# A minibinder on the β-sheet of an NTF2 domain

The starting design is a 63-residue minibinder that lays its first helix and second strand against the β-sheet of an NTF2 domain-containing protein from Arthrodermataceae. All complexes described here are computer models, and the binding outcomes are predictions drawn from them, not measurements.

Target sequence: MTAAIQEDILTKVSTDATTNFVQSYYSALDNARSTLSTFYAPTVTNLLFNGNIVADGASVQDIFVNQLPPTHYEVQSYDCQVLNPNYPMIPPATADNVASPFGANANRNTSDPVKNMSILVIVSGYVKFGEGKETWDSPNRGFSETFVLVPNPQASSGPKARGKQWLIQSQNFRIVV

Starting binder: MKYNVVIIDENGRVLAEFKNIFEEALRAFLENLPDIIRHKGYDPSTFEVERDGDRVVIRERRQ

Computed backbone of the complex, before any changes:
């Protein structure tokens, strides 16, 4: 009974999450680079920028703050799909912590399964590089990227530490030459 | 040129599908493919990428 309703709910939640993420992330790239690290999971699996490996969100932020000229991003399209509708429903490293073995099973049919999914996001658009007037005069460069978004455990703990519900676990950015 | 991409398990179940994506998005997607497959609960090493024009099929091989 709840499987079909669950899929509809996950689709709506993931679509809303993606829209909010895309609006916030690309705005931060242009206008709030000092906040970029807050978009990333504390442990990322794969961050690639034009084939160059980047270690973590703090490193991405450092690149944008200290190394890249100003940008003007224009997202042309994006799409998303739920990858794992049960992420992280099973605590992988804490399965033996015995923090709540009975509580974990009691929540299998919870009314809040939407907090435990991972989302694939694909984004395409254009970006200009340069300071002030140079940014406006620079040619548009096509870009595309993929993200895997995972839930923010701090957001699920109640107190809003950073305000993000979803964090980047992996990202692959490509610019058209 | 735009591509249609689908990931299919060994039984023909569609795991993910994206239509009309640009070539640079396809490239970024394929480079992130192992993580995508792992999130679906599958082993990336058992999948093959098949390209035929604007169709890209990522198919789990029966082993």
């Amino acid at each position: 009974m709840t499987a079909a309703i669950q899929e509809d709910i996950l689709t709506k939640v993931s679509t809303d999450a993606t829209t909010n993420f895309v609006q916030s992330y690309y705005s931060a790239l242009d206008n709030a680079r000092s906040t970029l690290s807050t978009f990333y999971a504390p442990t990322v699996t794969n961050l690639l920028f034009n084939g160059n490996i980047v270690a973590d969100g703090a490193s991405v932020q450092d690149i944008f703050v200290n190394q890249l000229p100003p940008t003007h991003y224009e997202v042309q399209s994006y799409d998303c799909q739920v990858l794992n509708p049960n992420y992280p429903m099973i605590p992988p490293a804490t399965a033996d912590n015995v923090a709540s073995p009975f509580g974990a099973n009691a929540n299998r049919n919870t009314s809040d399964p939407v907090k435990n999914m991972s989302i694939l996001v694909i984004v395409s658009g254009y970006v200009k590089f340069g300071e002030g007037k140079e940014t406006w005069d620079s040619p548009n460069r096509g870009f595309s990227e993929t993200f895997v978004l995972v839930p923010n455990p701090q957001a699920s703990s109640g107190p809003k530490a950073r305000g993000k519900q979803w964090l980047i676990q992996s990202q692959n950015f490509r610019i058209v030459v | 040129m735009k591509y249609n991409v689908v990931i299919i398990d060994e039984n023909g179940r569609v795991l993910a599908e994206f239509k009309n994506i640009f070539e640079e998005a396809l490239r970024a997607f394929l480079e992130n493919l192992p993580d995508i497959i792992r999130h679906k609960g599958y082993d990336p090493s058992t999948f093959e990428v098949e390209r035929d024009g604007d169709r890209v099929v990522i198919r789990e091989r029966r082993q």

Near one end of the binder's helix, E24 touches target V176 and E31 pairs with target R174. Binder F18, F29 and I36 gather around target L120, while at the helix's other end H39 and K40 meet target L83. Each variant carries substitutions in the best binder so far, called the baseline.

## The helix's C-terminal end

If the binder undergoes K40R and V49I, its complex with the target is predicted to form about as readily. K40 hydrogen-bonds to the backbone of target V82 and L83. Arginine keeps only the L83 bond but adds contact with target N84, and binder D35 gains a bond to target S170. Position 49 makes no lasting target contact with either side chain. Neither substitution is kept.

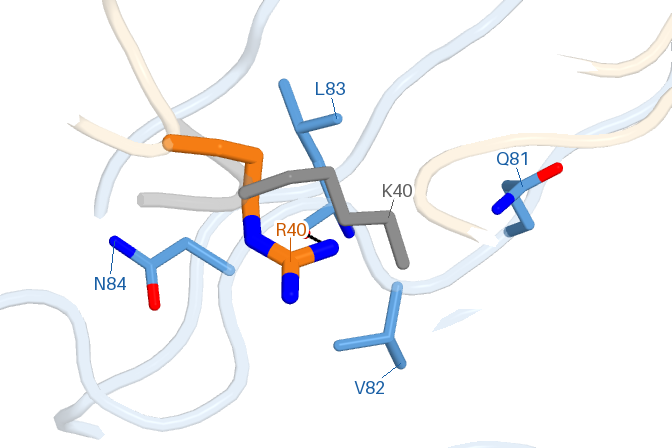
K40R beside target V82, L83 and N84, with the old side chain gray, the new one orange and target residues blue. Throughout, dashed lines are the polar contacts of just the one model drawn; the discussion ignores those that don't recur across predictions.

All told, the H39Q variant is expected to bind more weakly. H39 nestles among target L83, Y87, S118 and V148 and hydrogen-bonds to S118 and Q169. The variant cannot be placed reliably, but glutamine, although able to hydrogen-bond, plausibly fills this site less well than a flat ring.

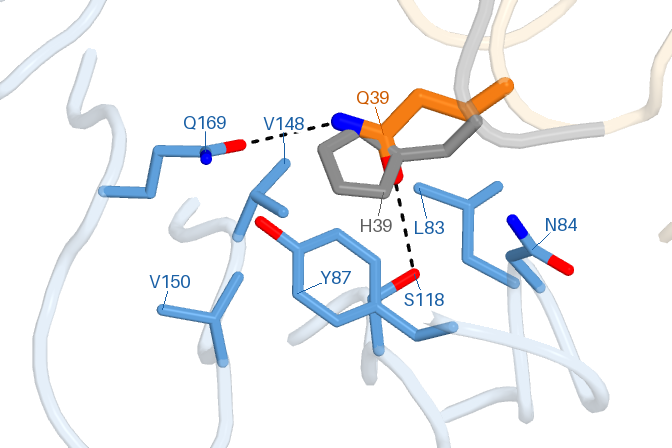
H39Q among target L83, Y87, S118, V148 and Q169.

For H39K, the predicted change in binding is a decrease. The bound geometry is again uncertain. Lysine also lacks the ring, and it may bring a charge too close to target L83 and V148. Histidine stays.

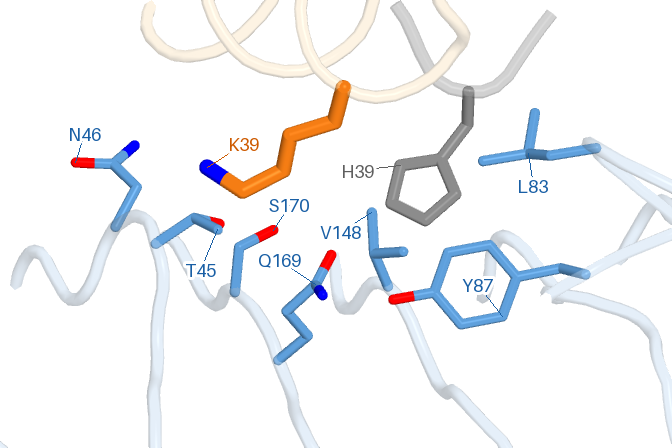
H39K, laid onto the earlier design's pose, near target L83, Y87, V148 and Q169.

## The middle of the helix

The computed affinity of the variant with A16Q and A28W falls behind the baseline's. Binder A16 only grazes target Q81, whereas A28 lies against target E145 and N172. Tryptophan may be too bulky there, but with no dependable model of the variant, and neither substitution tried alone, the cause remains open.

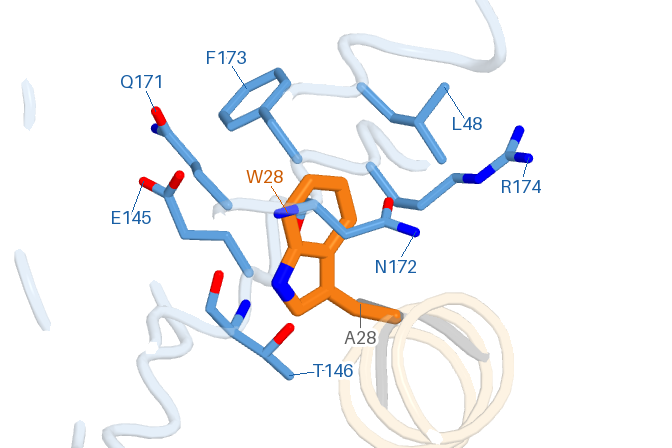
A28W, laid onto the earlier design's pose, near target E145, T146, N172 and R174.

With N32R and K40V, the complex is predicted to form less readily. N32 hydrogen-bonds to target T146 and S170, where a long arginine may not fit, and valine has no side-chain donor to replace that of K40. No trustworthy arrangement emerges, and either substitution could be responsible.

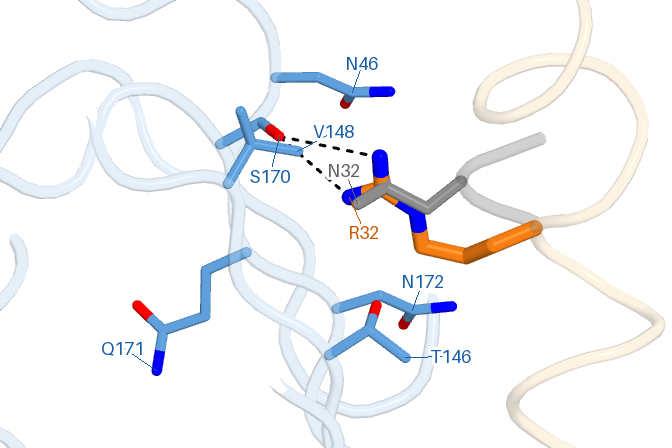
N32R near target N46, T146, S170 and N172.

Overall, the E31Y variant is modelled as a weaker binder. E31 forms a hydrogen bond with target N172 and a salt bridge with target R174. Tyrosine's placement is unresolved, but a neutral ring cannot reproduce that charge pair, which probably contributes to the loss. The starting design remains the baseline.

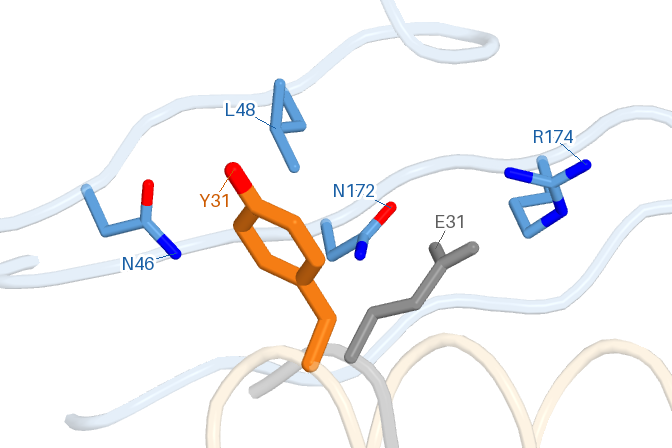
E31Y near target L48, N172 and R174.

## The edges of the interface

For E17R, the predicted change in binding is an increase, and the variant becomes the baseline. E17 makes a backbone hydrogen bond to target Q81, whereas arginine merely brushes that residue. These contacts do not explain the gain, although a longer-range effect of reversing the charge is possible.

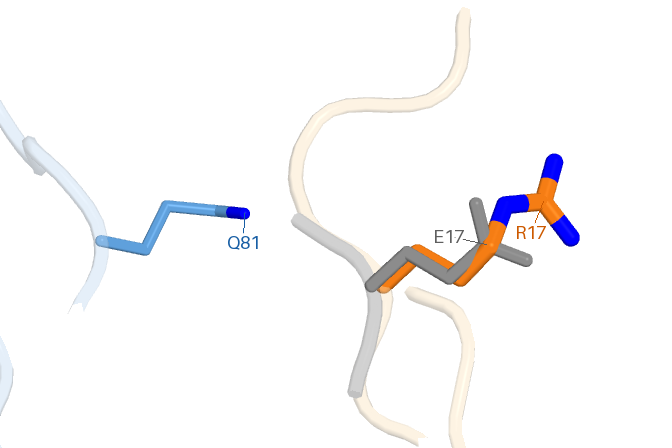
E17R beside target Q81.

Set against this baseline, the R38A variant comes out behind in predicted affinity. R38 rests against target F102, and arginine's long chain and flat, charged tip both suit an aromatic ring. Alanine is presumably too short to reach it, though the variant's pose is unsettled.

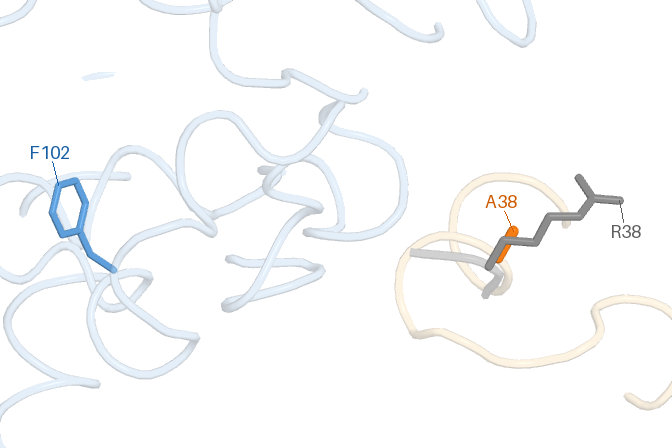
R38A beside target F102.

If the binder takes both R38F and H39T, the complex is expected to form far less readily. The pair replaces two side chains that touch target F102 in the baseline, including the histidine bonded to target S118 and Q169. There is no reliable structure to inspect. The result agrees with the earlier losses at position 39, but the share due to R38F is unknown.

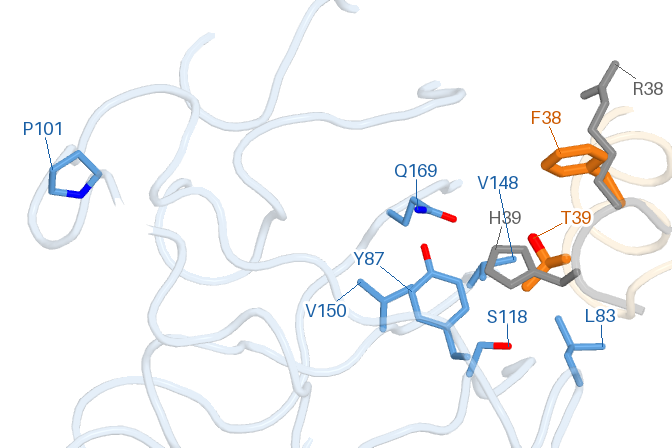
H39T and R38F with target L83, Y87, P101, S118 and Q169.

On balance, K40R alone is predicted to weaken binding. Arginine again gives up the backbone bond to target V82 and leans on target N84. Contacts shift elsewhere too, with binder F29 moving from target L120 to I122 and binder R27 losing its packing against target R174. Since arginine helps in neither background, lysine seems at least as well matched to this stretch of backbone.

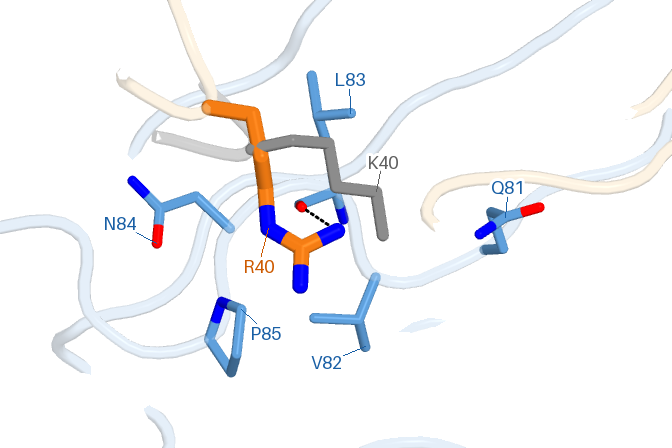
K40R beside target V82, L83, N84 and P85.

The computed effect of R17N is a decrease in binding, so arginine stays. Both side chains scarcely reach target Q81, although elsewhere binder N32 loses a hydrogen bond to target N46. Arginine's advantage over both glutamate and asparagine suggests that positive charge helps here, but no local contact establishes this.

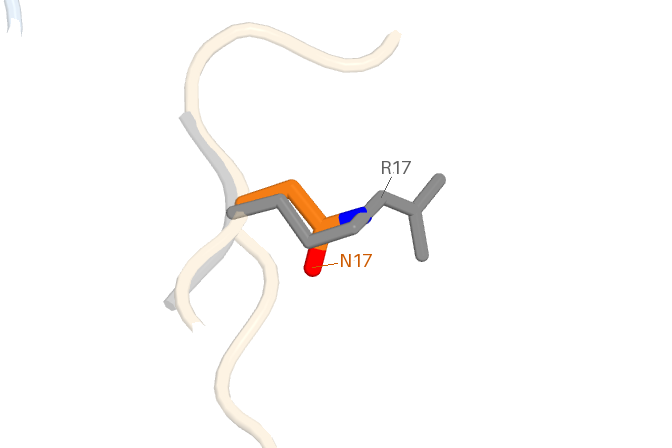
R17N, with no target residue close enough to be drawn.

## The helix against the target's C-terminal strands

The predicted affinity of the variant with E24L and R51I comes out ahead, and both substitutions enter the baseline. Whereas E24 touches target V176, leucine settles against target F143, S144, R174 and I175. A nonpolar side chain is easier to bury than a carboxylate, which must shed tightly held water. Position 51 has no persistent target contact before or after, but it could act through the binder's fold, so the gain belongs to the pair.

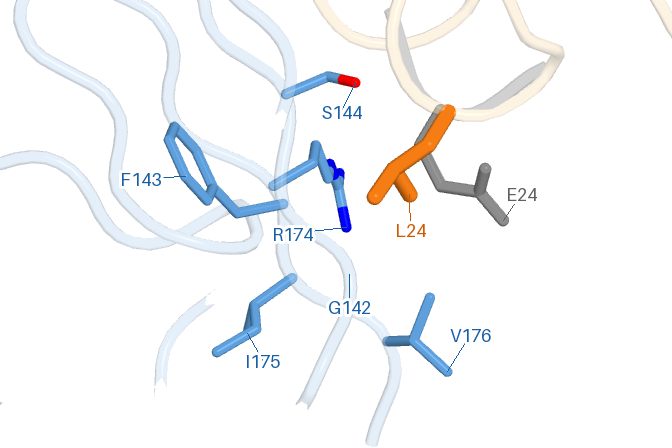
E24L among target F143, S144, R174, I175 and V176.

If the binder undergoes A28T, the complex is predicted to form far more readily. In the baseline, alanine touches only target N172. Threonine fits against target S144, E145, N172 and R174, hydrogen-bonds to T146 and makes a backbone bond to N172. Its small size and hydroxyl appear to suit this close, polar surface. Binder N32 loses its bond to target T146, while binder F29 gains a backbone bond there and binder F22 reaches target S124. A28T is carried forward.

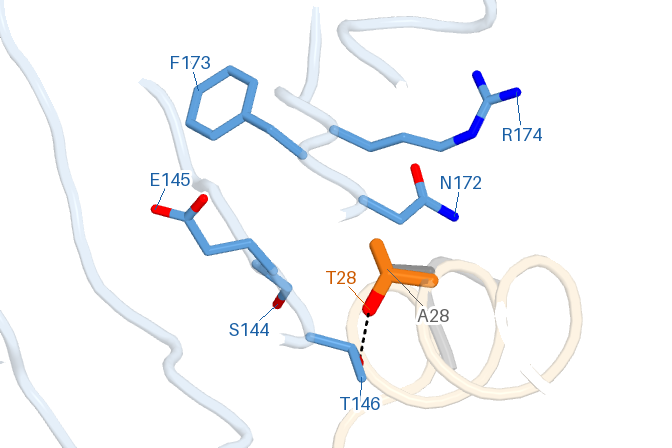
A28T among target S144, E145, T146, N172 and R174.

All told, the variant with A16S and T28I is expected to bind far more weakly. Isoleucine branches like threonine, but it is larger and has no hydroxyl to offer target T146. That is a plausible cause, given how little binder A16 touches the target. However, the variant has no well-defined pose, and a contribution from A16S cannot be excluded.

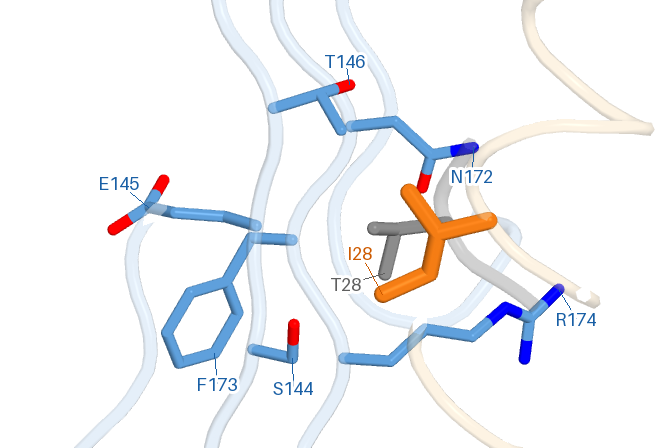
T28I among target S144, E145, T146 and N172.

For E31A, the modelled change in binding is a decrease. Alanine still touches target N172 but loses both the hydrogen bond to it and the salt bridge with target R174. Binder T28 also loses its backbone bond to target N172. Together with E31Y, this suggests that the carboxylate itself matters, and glutamate stays.

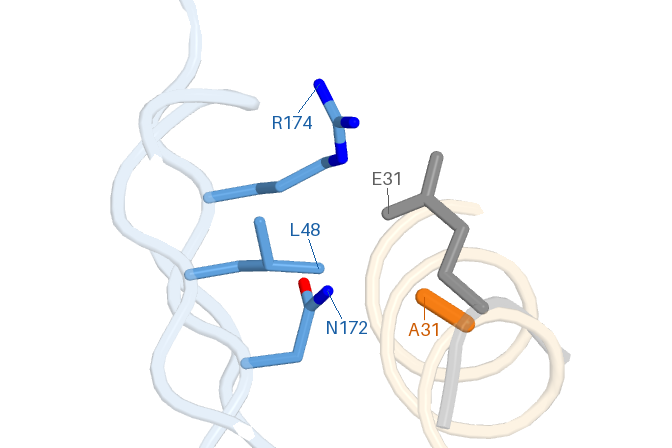
E31A near target L48, N172 and R174.

Set against the baseline, the N32L variant comes out ahead in computed affinity and is kept. Asparagine's hydrogen bonds to target N46 and S170 give way to leucine's packing against target N46, T146, S170, Q171 and N172. Binder D35 picks up a bond to target S170. Leucine probably fills the space better while this neighbour takes over some of the polar role.

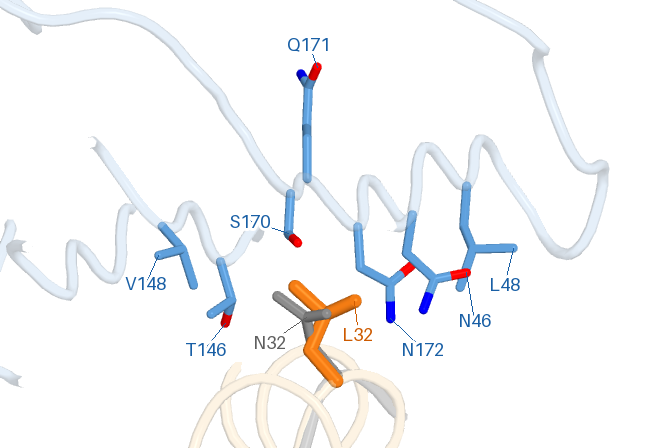
N32L among target N46, T146, S170, Q171 and N172.

## The interface as a whole

The best design carries E17R, E24L, A28T, N32L and R51I. It is predicted to bind far better than the starting design, and its interface is modelled with confidence.

Final binder: MKYNVVIIDENGRVLARFKNIFELALRTFLELLPDIIRHKGYDPSTFEVEIDGDRVVIRERRQ

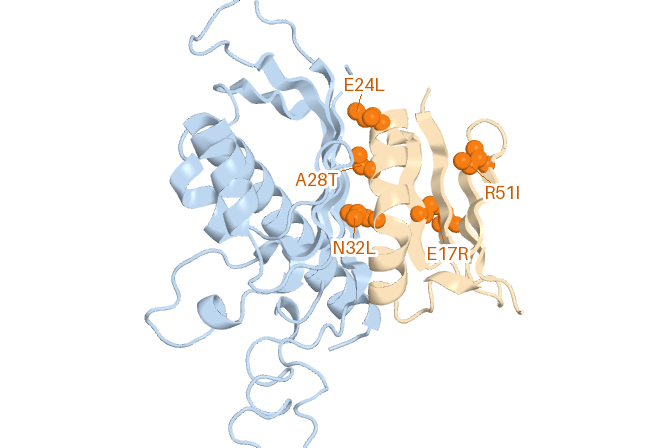
The final complex, with the target pale blue, the binder pale orange and side chains that differ from the start shown as orange spheres.

The predictions favor a helix that combines close packing with well-placed polar groups. On the binder, this means threonine at 28 bonded to target T146, glutamate at 31 paired with target R174, leucine at 32 against the sheet, and histidine at 39 bonded to target S118 and Q169. Binder F18, F29 and I36, which are never varied, cover target L120. Around this core, the models favor arginine at binder positions 17 and 38, lysine at 40, and leucine at 24, the last tested only alongside R51I.

They disfavor replacing binder H39 with glutamine or lysine, removing the charge at 31 and trimming R38 to alanine. Large nonpolar residues at 28 and arginine at 32 also look unfavorable, although that evidence comes only from paired substitutions.